# Antibody Fv variants against ribosomal protein bL17

The target is large ribosomal subunit protein bL17 from bacteria.

Target sequence: MRHSKKRNKLSRTASHRESLLSNLSKQLIEHERIKTSQAKAKAVKPEVEQLITLAKRGDLHARRQALATLHNDKFIVHKLFDEVAPRYATRPGGYTRIIKLGPRRSDSTEMVYLELV

Starting Fv, with heavy and light chains each numbered sequentially: VH: QVQLVQSGAEVKKPGASVKVSCKASGYLFTGFYMNWVRQAPRQGLEWMGMINPYNGDTRYAQKFKDRVTMTRDTSTSTVYMELSSLRSEDTAVYYCARGGMFDTYWSSGYWGQGTLVTVSS VL: DIVMTQTPLSLSVTPGQPASISCRSSESLLNSDGFTLLYWYLHKPGQPPQLLIYLVSLRRSGVPDRFSGSGSGTDFTLKISRVEAEDVGVYYCMQTLKAPFTFGGGTKVEIK

Co-folded model of the target and the binder:
């Protein structure tokens, strides 16, 4: 039976994707604009917007949830709660936008800026 | 937007007290420390103390400990700083400044507009 | 109390030239979580202090990239790569490791 090889591949692929999305979320919160592929931007956009919604609550439980999602990155969580979320206190959603840059020459990957609104 | 709006300028005689207010908006008031910082004419910035608006706990600089009282009203999202037994050297601009969510972090990008307190006979 | 010592007391800088401000603390500003609790402010007359840099080297949103902070332990530096007219004012370092939180004495930056 080859279940273990299939499971190992899927587990490593899922872990790789989770790590990539977490890292991109941190980069967006830190730099407020990132250049990435359109596919990655579409994957990260809902994750970051959920983090901003969470941080708008601003209580200790929300902070603990954000720390868990961002792998205990205290600096990124601090910036999220202290600087980023207050900008959107009266805005119900739509905290990020994607700006298309066109295909990359090396492999035709559609590139974008993902930025905080 | 985070806003900290302070009460207006005051003129006091030596020996009097002053109570400066700082009304916060645009964030969870009880989630961040509030600091008070002053600057006397031709002098640097001087931290006076802070209050935890969640529970009312305070820390004061030793210089002010016997004369300063910081309080808050969570229903109006307002902190107060009262300085008693005023002297001419207490003439200064007094600022409230939002602190961090944890004791080990202080990030004060949000300051009130300042309140000039003049102590003269 | 942690004493914060800034040098120089003043700088007179030709526009477009670099400026460098030193801040030294009487003890390490490193906390148990591995963060160094050192901040840089710009204070212009008639305005509240403006936070430029937090945690040694992190620029606050909206602060131009010509401002950079560096250092560790007890020695810290703020650099302005090209001074502009809007950069005039008094610069303060500050620590929040221990209450009372303390500021350096200030460095006045002027344009020649």
């Amino acid at each position: 039976m080859r279940h273990s090889k299939k499971r190992n591949k899927l587990s490593r692929t899922a872990s790789h994707r989770e790590s990539l999305l977490s890292n991109l979320s941190k980069q967006l919160i830190e730099h407020e604009r990132i250049k990435t592929s359109q596919a990655k931007a579409k994957a990260v956009k809902p994750e970051v917007e959920q983090l901003i919604t969470l941080a708008k609550r601003g209580d200790l439980h929300a902070r603990r949830q954000a720390l868990a999602t961002l792998h205990n990155d205290k600096f990124i969580v601090h910036k999220l709660f202290d600087e980023v979320a207050p900008r959107y206190a009266t805005r119900p959603g739509g905290y990020t936008r994607i700006i298309k840059l066109g295909p990359r020459r090396s492999d035709s990957t559609e590139m974008v800026y993902l930025e905080l609104v | 937007q985070v806003q900290l709006v302070q009460s207006g300028a005051e003129v006091k005689k030596p020996g009097a007290s002053v109570k400066v207010s700082c009304k916060a908006s645009g964030y969870l008031f009880t989630g961040f420390y509030m600091n008070w910082v002053r600057q006397a004419p031709r002098q640097g910035l001087e931290w006076m103390g802070m209050i935890n608006p969640y529970n009312g706990d305070t820390r004061y600089a030793q210089k002010f400990k016997d004369r300063v009282t910081m309080t808050r009203d969570t229903s109006t999202s307002t902190v107060y700083m009262e300085l008693s037994s005023l002297r001419s050297e207490d003439t200064a601009v007094y600022y409230c400044a939002r602190g961090g969510m944890f004791d080990t972090y202080w990030s004060s990008g949000y300051w009130g507009q300042g309140t000039l307190v003049t102590v003269s006979s | 109390d942690i004493v914060m010592t800034q040098t120089p007391l003043s700088l007179s800088v030709t526009p477009g030239q670099p400026a460098s401000i030193s801040c030294r603390s009487s003890e390490s500003l490193l906390n148990s979580d591995g963060f160094t609790l050192l901040y840089w402010y710009l204070h212009k007359p008639g305005q509240p202090p403006q936070l430029l840099i937090y945690l040694v080297s992190l620029r606050r949103s909206g602060v131009p990239d010509r401002f950079s902070g560096s250092g560790s332990g007890t020695d810290f530096t703020l650099k302005i790569s090209r001074v502009e007219a809007e950069d005039v004012g008094v610069y303060y370092c500050m620590q929040t490791l221990k209450a009372p939180f303390t500021f350096g004495g200030g460095t006045k930056v002027e344009i020649k």

All structures and binding outcomes described here are computed predictions, not measurements.

## Heavy S107T

The first trial replaces heavy S107, a CDR-H3 residue that grazes target H78 and D82, with threonine. With this mutation, predicted binding weakens. The variant has no reliable placement on the target, and serine's marginal contacts do not explain why. The starting design is retained.

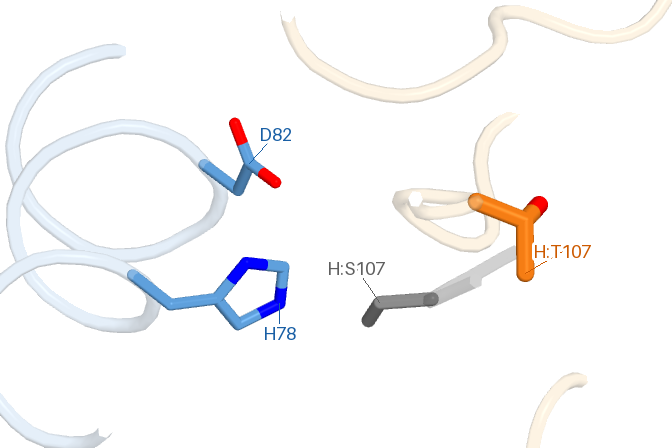
Heavy S107T is shown with the old side chain in gray, the new one in orange, and target H78 and D82 in blue. Only one of the repeated predictions is pictured each time, with dashes for its possible hydrogen bonds; the text goes by what most predictions agree on, which may be fewer bonds.

## Light L58K

Light L58, which rests against target F75 from CDR-L2, becomes lysine. Predicted affinity is higher than for the best design so far, and the mutation is carried forward. Light K58 keeps the F75 contact and adds a salt bridge to target E30, while heavy M101 gains contact with target V77. Lysine probably suits this site because its methylene groups can cover the ring while its amine reaches the acid.

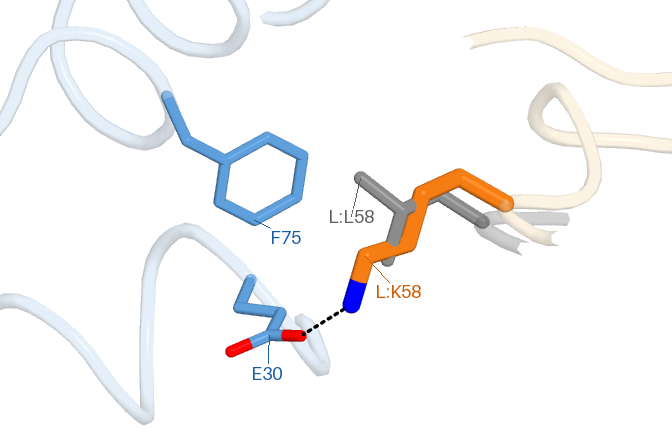
Light L58K is shown with target E30 and F75.

## Heavy D103Y + heavy Y110N

In CDR-H3, heavy D103 forms a salt bridge with target R63, and heavy Y110 lies against target D82 and hydrogen-bonds to its backbone. When they become tyrosine and asparagine, predicted binding drops sharply, and neither is kept. No dependable complex emerges. Losing the charge pair may contribute, but the two effects cannot be separated.

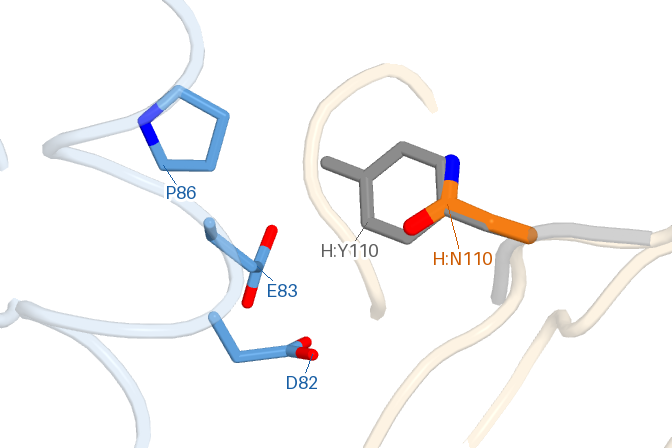
Heavy Y110N is overlaid on the earlier design's pose beside target D82, E83 and P86.

## Heavy F102Y + light R60W

Tyrosine replaces heavy F102, which touches target L60, and tryptophan replaces light R60, which touches target E83. Against the best design so far, the pair is predicted to bind worse and is set aside. Both contacts persist, and heavy Y102 adds a hydrogen bond to the target L60 backbone. Light S61 gains packing against target E83 but loses its hydrogen bond to target E32. That loss, or the removal of a positive charge near E83, may outweigh the gains.

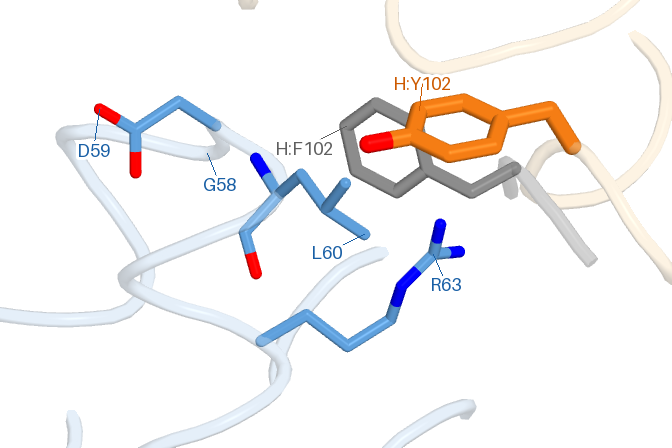
Heavy F102Y appears with target G58, D59, L60 and R63.

## Heavy M101L + heavy Y110H + light Y54F + light K58L

Before these mutations, heavy M101 sits among target R63, V77, H78 and F81, and heavy Y110 bonds to the target D82 backbone. Light Y54 and K58 both touch target F75, the former hydrogen-bonding to target E83 and the latter pairing with target E30. Together, the changes make the Fv a far worse predicted binder, and all are discarded. No trustworthy pose results. Giving up the lysine probably contributes, given its earlier benefit.

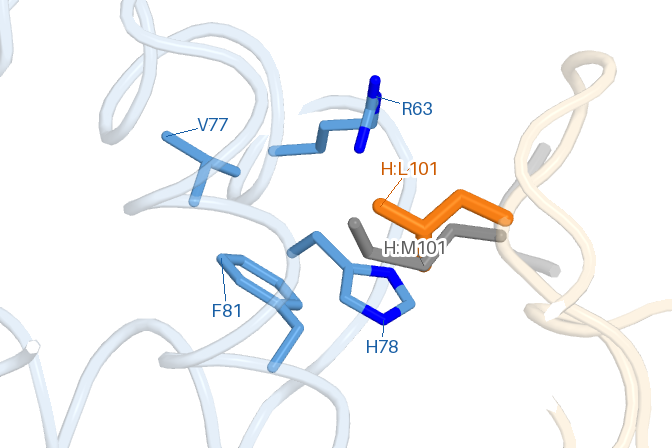
Heavy M101L is superimposed on the earlier design's pose among target R63, V77, H78 and F81.

## Light S61N

Asparagine replaces light S61, a CDR-L2 residue that hydrogen-bonds to target E32, E83 and R87 and also engages E83 through its backbone. Under this mutation, the interface is expected to become much weaker, so serine stays. The variant cannot be placed with confidence. A small hydroxyl probably fits this cluster of charged residues in a way that the longer amide cannot.

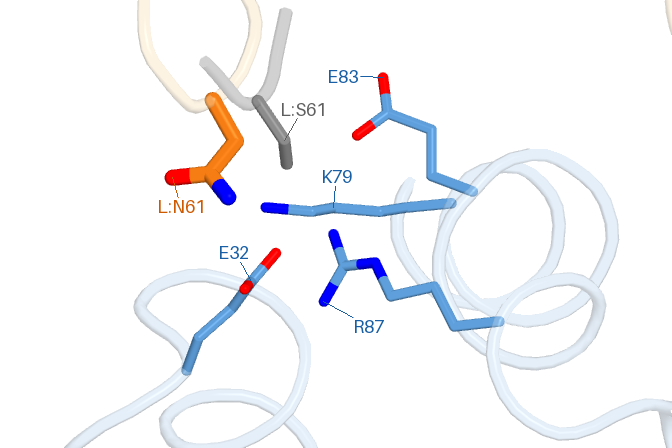
Light S61N is drawn with target E32, K79, E83 and R87.

## Heavy M101S

Heavy M101, nestled against target R63, V77, H78 and F81, is shortened to serine. With this change, modelled binding weakens, and methionine is retained. The serine only brushes R63, which suggests that a long nonpolar side chain is needed to cover this helical surface.

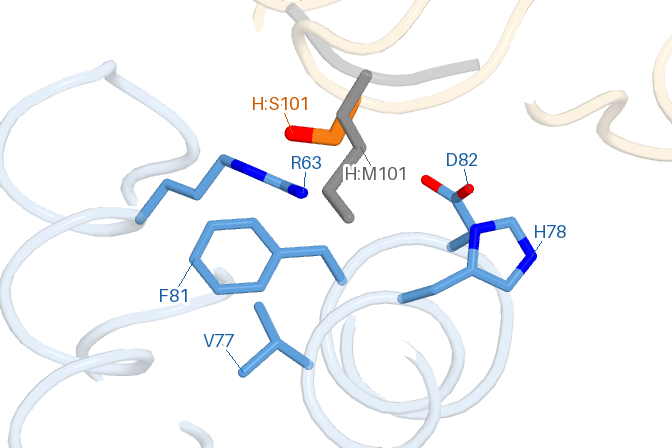
Heavy M101S is shown among target R63, V77, H78, F81 and D82.

## Heavy F32K

In CDR-H1, heavy F32 lies against target F81 and is exchanged for lysine. The variant's predicted affinity is far lower than that of the best design so far, and it is dropped. No reliable structure is available, but placing a charge against a nonpolar ring plausibly costs hydration without enough compensation.

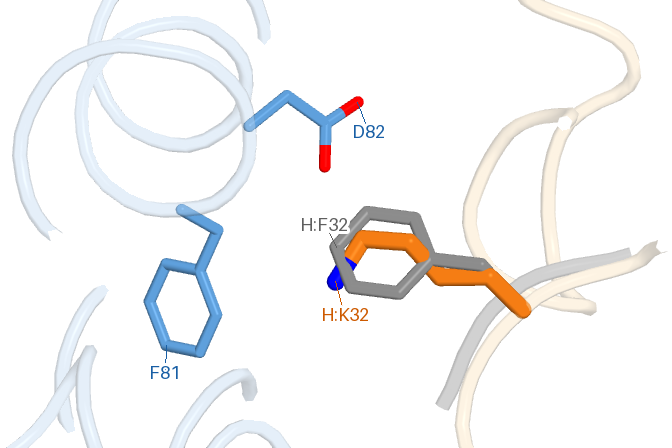
Heavy F32K appears beside target F81 and D82.

## Heavy F32M + heavy Y110A

Here methionine replaces heavy F32 beside target F81, and alanine replaces heavy Y110, which contacts target D82 and bonds to its backbone. Predicted binding goes up, and both mutations are carried forward. Heavy M32 touches both F81 and D82, whereas heavy A110 makes no lasting contact. Heavy D103 gains packing against target R63, while heavy M101 loses target V77 and heavy F102 loses target L60. Flexible, nonpolar methionine may fit its patch better, although neither mutation is tested alone.

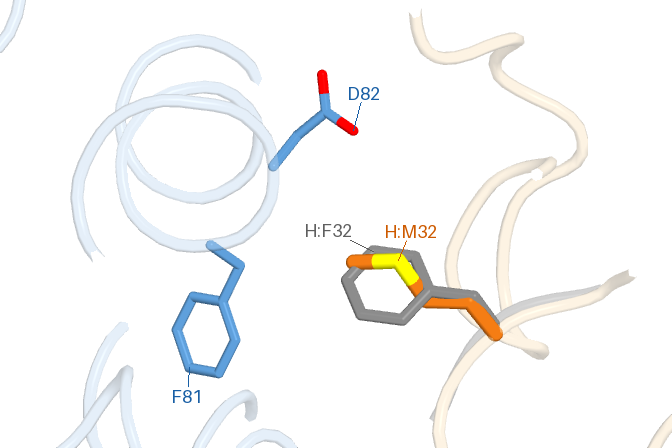
Heavy F32M appears beside target F81 and D82.

## Heavy L28N + heavy M32F + heavy W106Y + heavy S107T

This trial alters heavy L28, against target G58 and D59; heavy M32, against target F81 and D82; heavy W106, against target K74, F75 and H78; and heavy S107, which skims H78. Relative to the best design so far, the variant is predicted to bind far worse and is not kept.

Both new aromatic residues preserve their predecessors' contacts, heavy N28 retains only G58, and heavy T107 makes a backbone hydrogen bond to H78. Heavy F102 replaces heavy D103 in packing against target R63. Light D33 loses its packing and salt bridge with K74, an indirect change that may account for part of the decline.

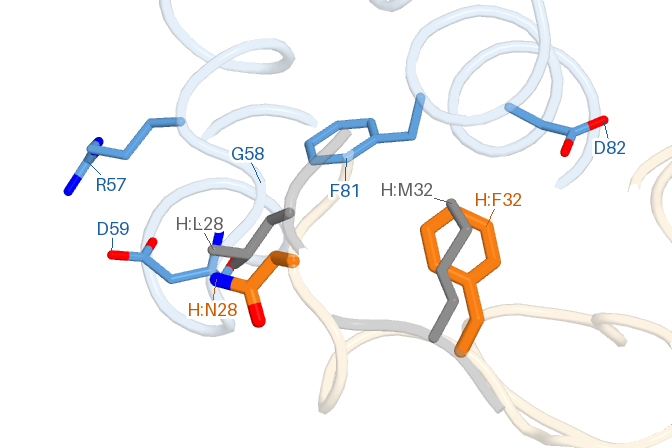
Heavy L28N + heavy M32F are shown with target R57, G58, D59, F81 and D82.

## Heavy W106M + heavy G109A + light Y54F + light S61V

Of the residues mutated here, heavy W106 spans target K74, F75 and H78, and heavy G109 grazes target D82. Light Y54 contacts target F75 and E83, and light S61 bonds to target E32, E83 and R87. The combination makes the Fv bind far worse in the prediction and is rejected. Its pose is uncertain, but removing both light-chain hydroxyls directed at E83 is a plausible cause.

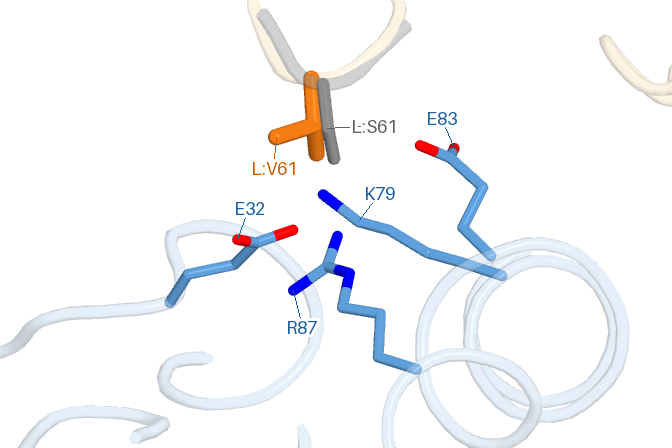
Light S61V is laid onto the earlier design's pose with target E32, K79, E83 and R87.

## Heavy L28F + light D33S

Phenylalanine replaces heavy L28 on the target loop at G58 and D59, and serine replaces light D33, the CDR-L1 salt-bridge partner of target K74. Under these mutations, the modelled interface becomes much weaker, and neither is adopted. No convincing pose is found. The missing charge, the bulkier ring or both could be responsible.

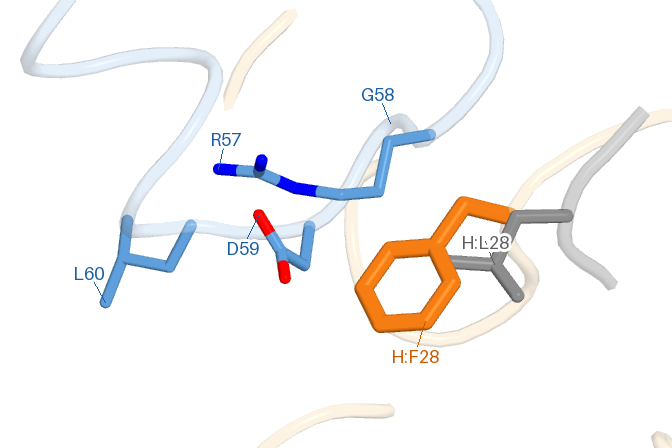
Heavy L28F is drawn with target K56, R57, G58 and D59.

## Heavy R98W + heavy S107D + heavy S108D + light F35Y

Two of these positions engage target D82: heavy R98 through a salt bridge and a bond to its backbone, and heavy S108 through a hydrogen bond. Heavy S107 brushes target H78, and light F35 leans on target K74 and F75. With all four mutated, predicted binding weakens greatly, and the set is discarded. The complex is not confidently modelled, but removing a cation and adding two acids near D82 would probably create repulsion.

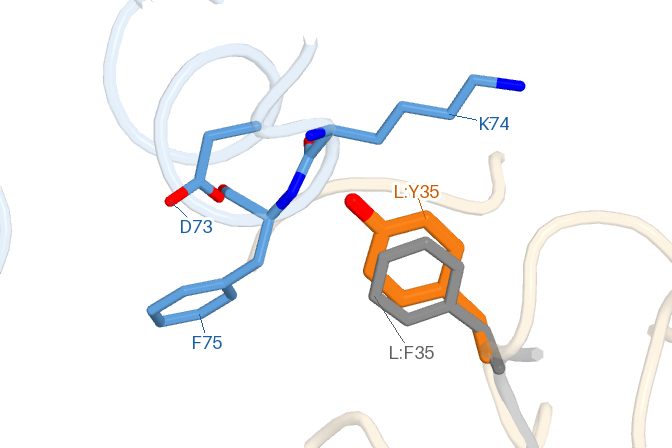
Light F35Y is overlaid on the earlier design's pose beside target D73, K74 and F75.

## Light D33T

Light D33, which lies against target K74 and pairs with its charge, becomes threonine. Computed affinity is far lower than for the best design so far, so aspartate remains. Although the variant has no reliable pose, this single mutation suggests that aspartate's particular pairing with K74 matters.

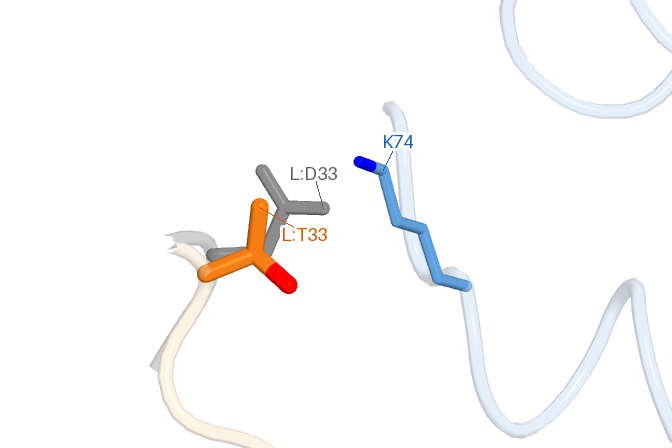
Light D33T is shown with target K74.

## Heavy M101I + heavy T104D + heavy W106S + light D33N

Before substitution, heavy M101 contacts target R63 and F81, heavy T104 just reaches R63, heavy W106 covers target K74, F75 and H78, and light D33 pairs with K74. Predicted binding falls steeply for the variant, and nothing is carried forward. No settled pose emerges. Losing both the large ring and the negative charge around K74 is a likely contributor.

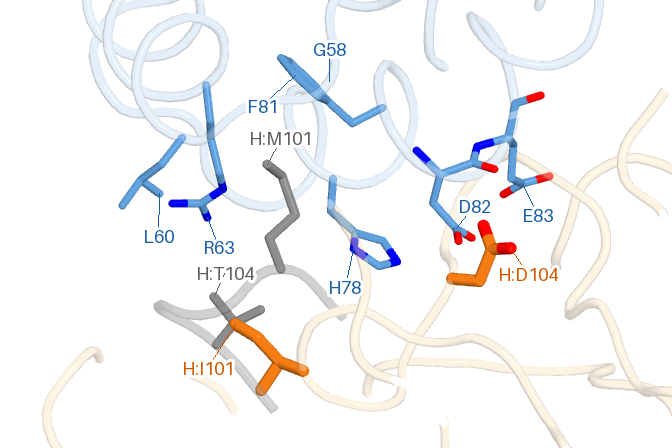
Heavy M101I + heavy T104D are superimposed on the earlier design's pose, with target residues including R63, H78 and F81.

## Heavy L28I + light D33E

Isoleucine replaces heavy L28 beside target G58 and D59, and glutamate replaces light D33 opposite target K74. Compared with the best design so far, the pair is predicted to bind far worse and is dropped. The variant lacks a credible placement despite keeping its charge. Glutamate may be too long, or isoleucine's branching may fit the target loop poorly.

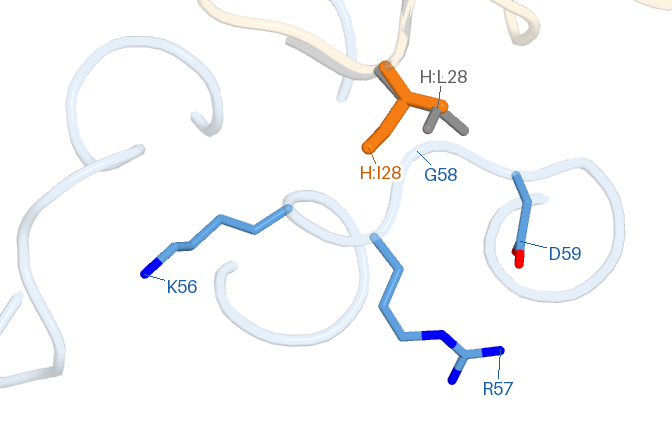
Heavy L28I appears with target K56, R57, G58 and D59.

## Heavy L28N + heavy S107P + heavy A110Y + light Y54M

Going into this trial, heavy L28 touches target G58 and D59, heavy S107 grazes target H78, and heavy A110 has no stable partner. Light Y54, a framework residue, rests on target F75 and hydrogen-bonds to target E83. The four mutations make the Fv a better predicted binder, and all are kept.

Heavy N28 retains G58 and hydrogen-bonds to the target R57 backbone. Heavy P107 makes a backbone hydrogen bond to H78, which light M54 now also contacts, while heavy Y110 only skims target D82 and P86. Light D33 loses its packing against target K74 but keeps the salt bridge. Proline may stiffen CDR-H3 in a useful shape, but no single mutation can be credited.

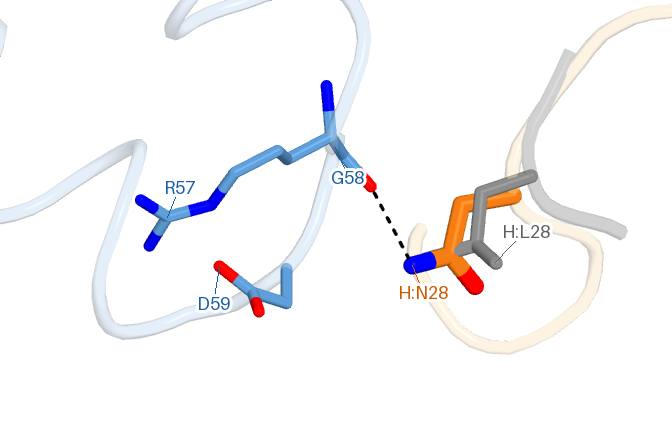
Heavy L28N is shown with target R57, G58 and D59.

## Heavy L28N + heavy F32M + heavy S107P + light Y54M + light L58K

These are the net mutations in the best design overall, which has a confidently modelled interface and is predicted to bind far better than the start.

Final sequence: VH: QVQLVQSGAEVKKPGASVKVSCKASGYNFTGMYMNWVRQAPRQGLEWMGMINPYNGDTRYAQKFKDRVTMTRDTSTSTVYMELSSLRSEDTAVYYCARGGMFDTYWPSGYWGQGTLVTVSS VL: DIVMTQTPLSLSVTPGQPASISCRSSESLLNSDGFTLLYWYLHKPGQPPQLLIMLVSKRRSGVPDRFSGSGSGTDFTLKISRVEAEDVGVYYCMQTLKAPFTFGGGTKVEIK

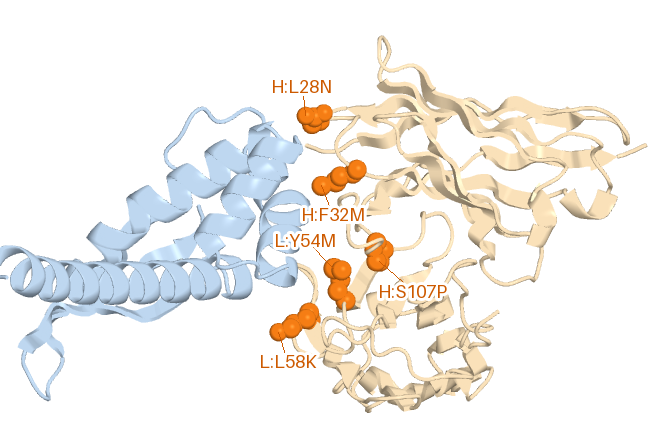
The whole final complex is shown with the target in pale blue, the binder in pale orange, and side chains that differ from the start as orange spheres.

The predictions favor a binder that covers target F75, H78 and F81 with nonpolar groups and meets the surrounding charges with well-fitted polar partners. Single mutations give the clearest support to a long nonpolar side chain at heavy 101, lysine at light 58 for target E30, aspartate at light 33 for target K74, and a small serine at light 61 for target E32, E83 and R87. At heavy 32, they favor keeping a nonpolar residue against F81.

The modelled contacts also support heavy R98 and S108 at target D82, heavy D103 at target R63, and aromatic residues at heavy 106 and light 35 over K74 and F75, though these are varied only in combination. Heavy N28, heavy P107 and light M54 are favored as part of a set, while heavy 110 can accommodate alanine or tyrosine in the right context. The predictions argue against lysine at heavy 32, threonine at heavy 107, shortening heavy 101, enlarging light 61 and neutralizing light 33.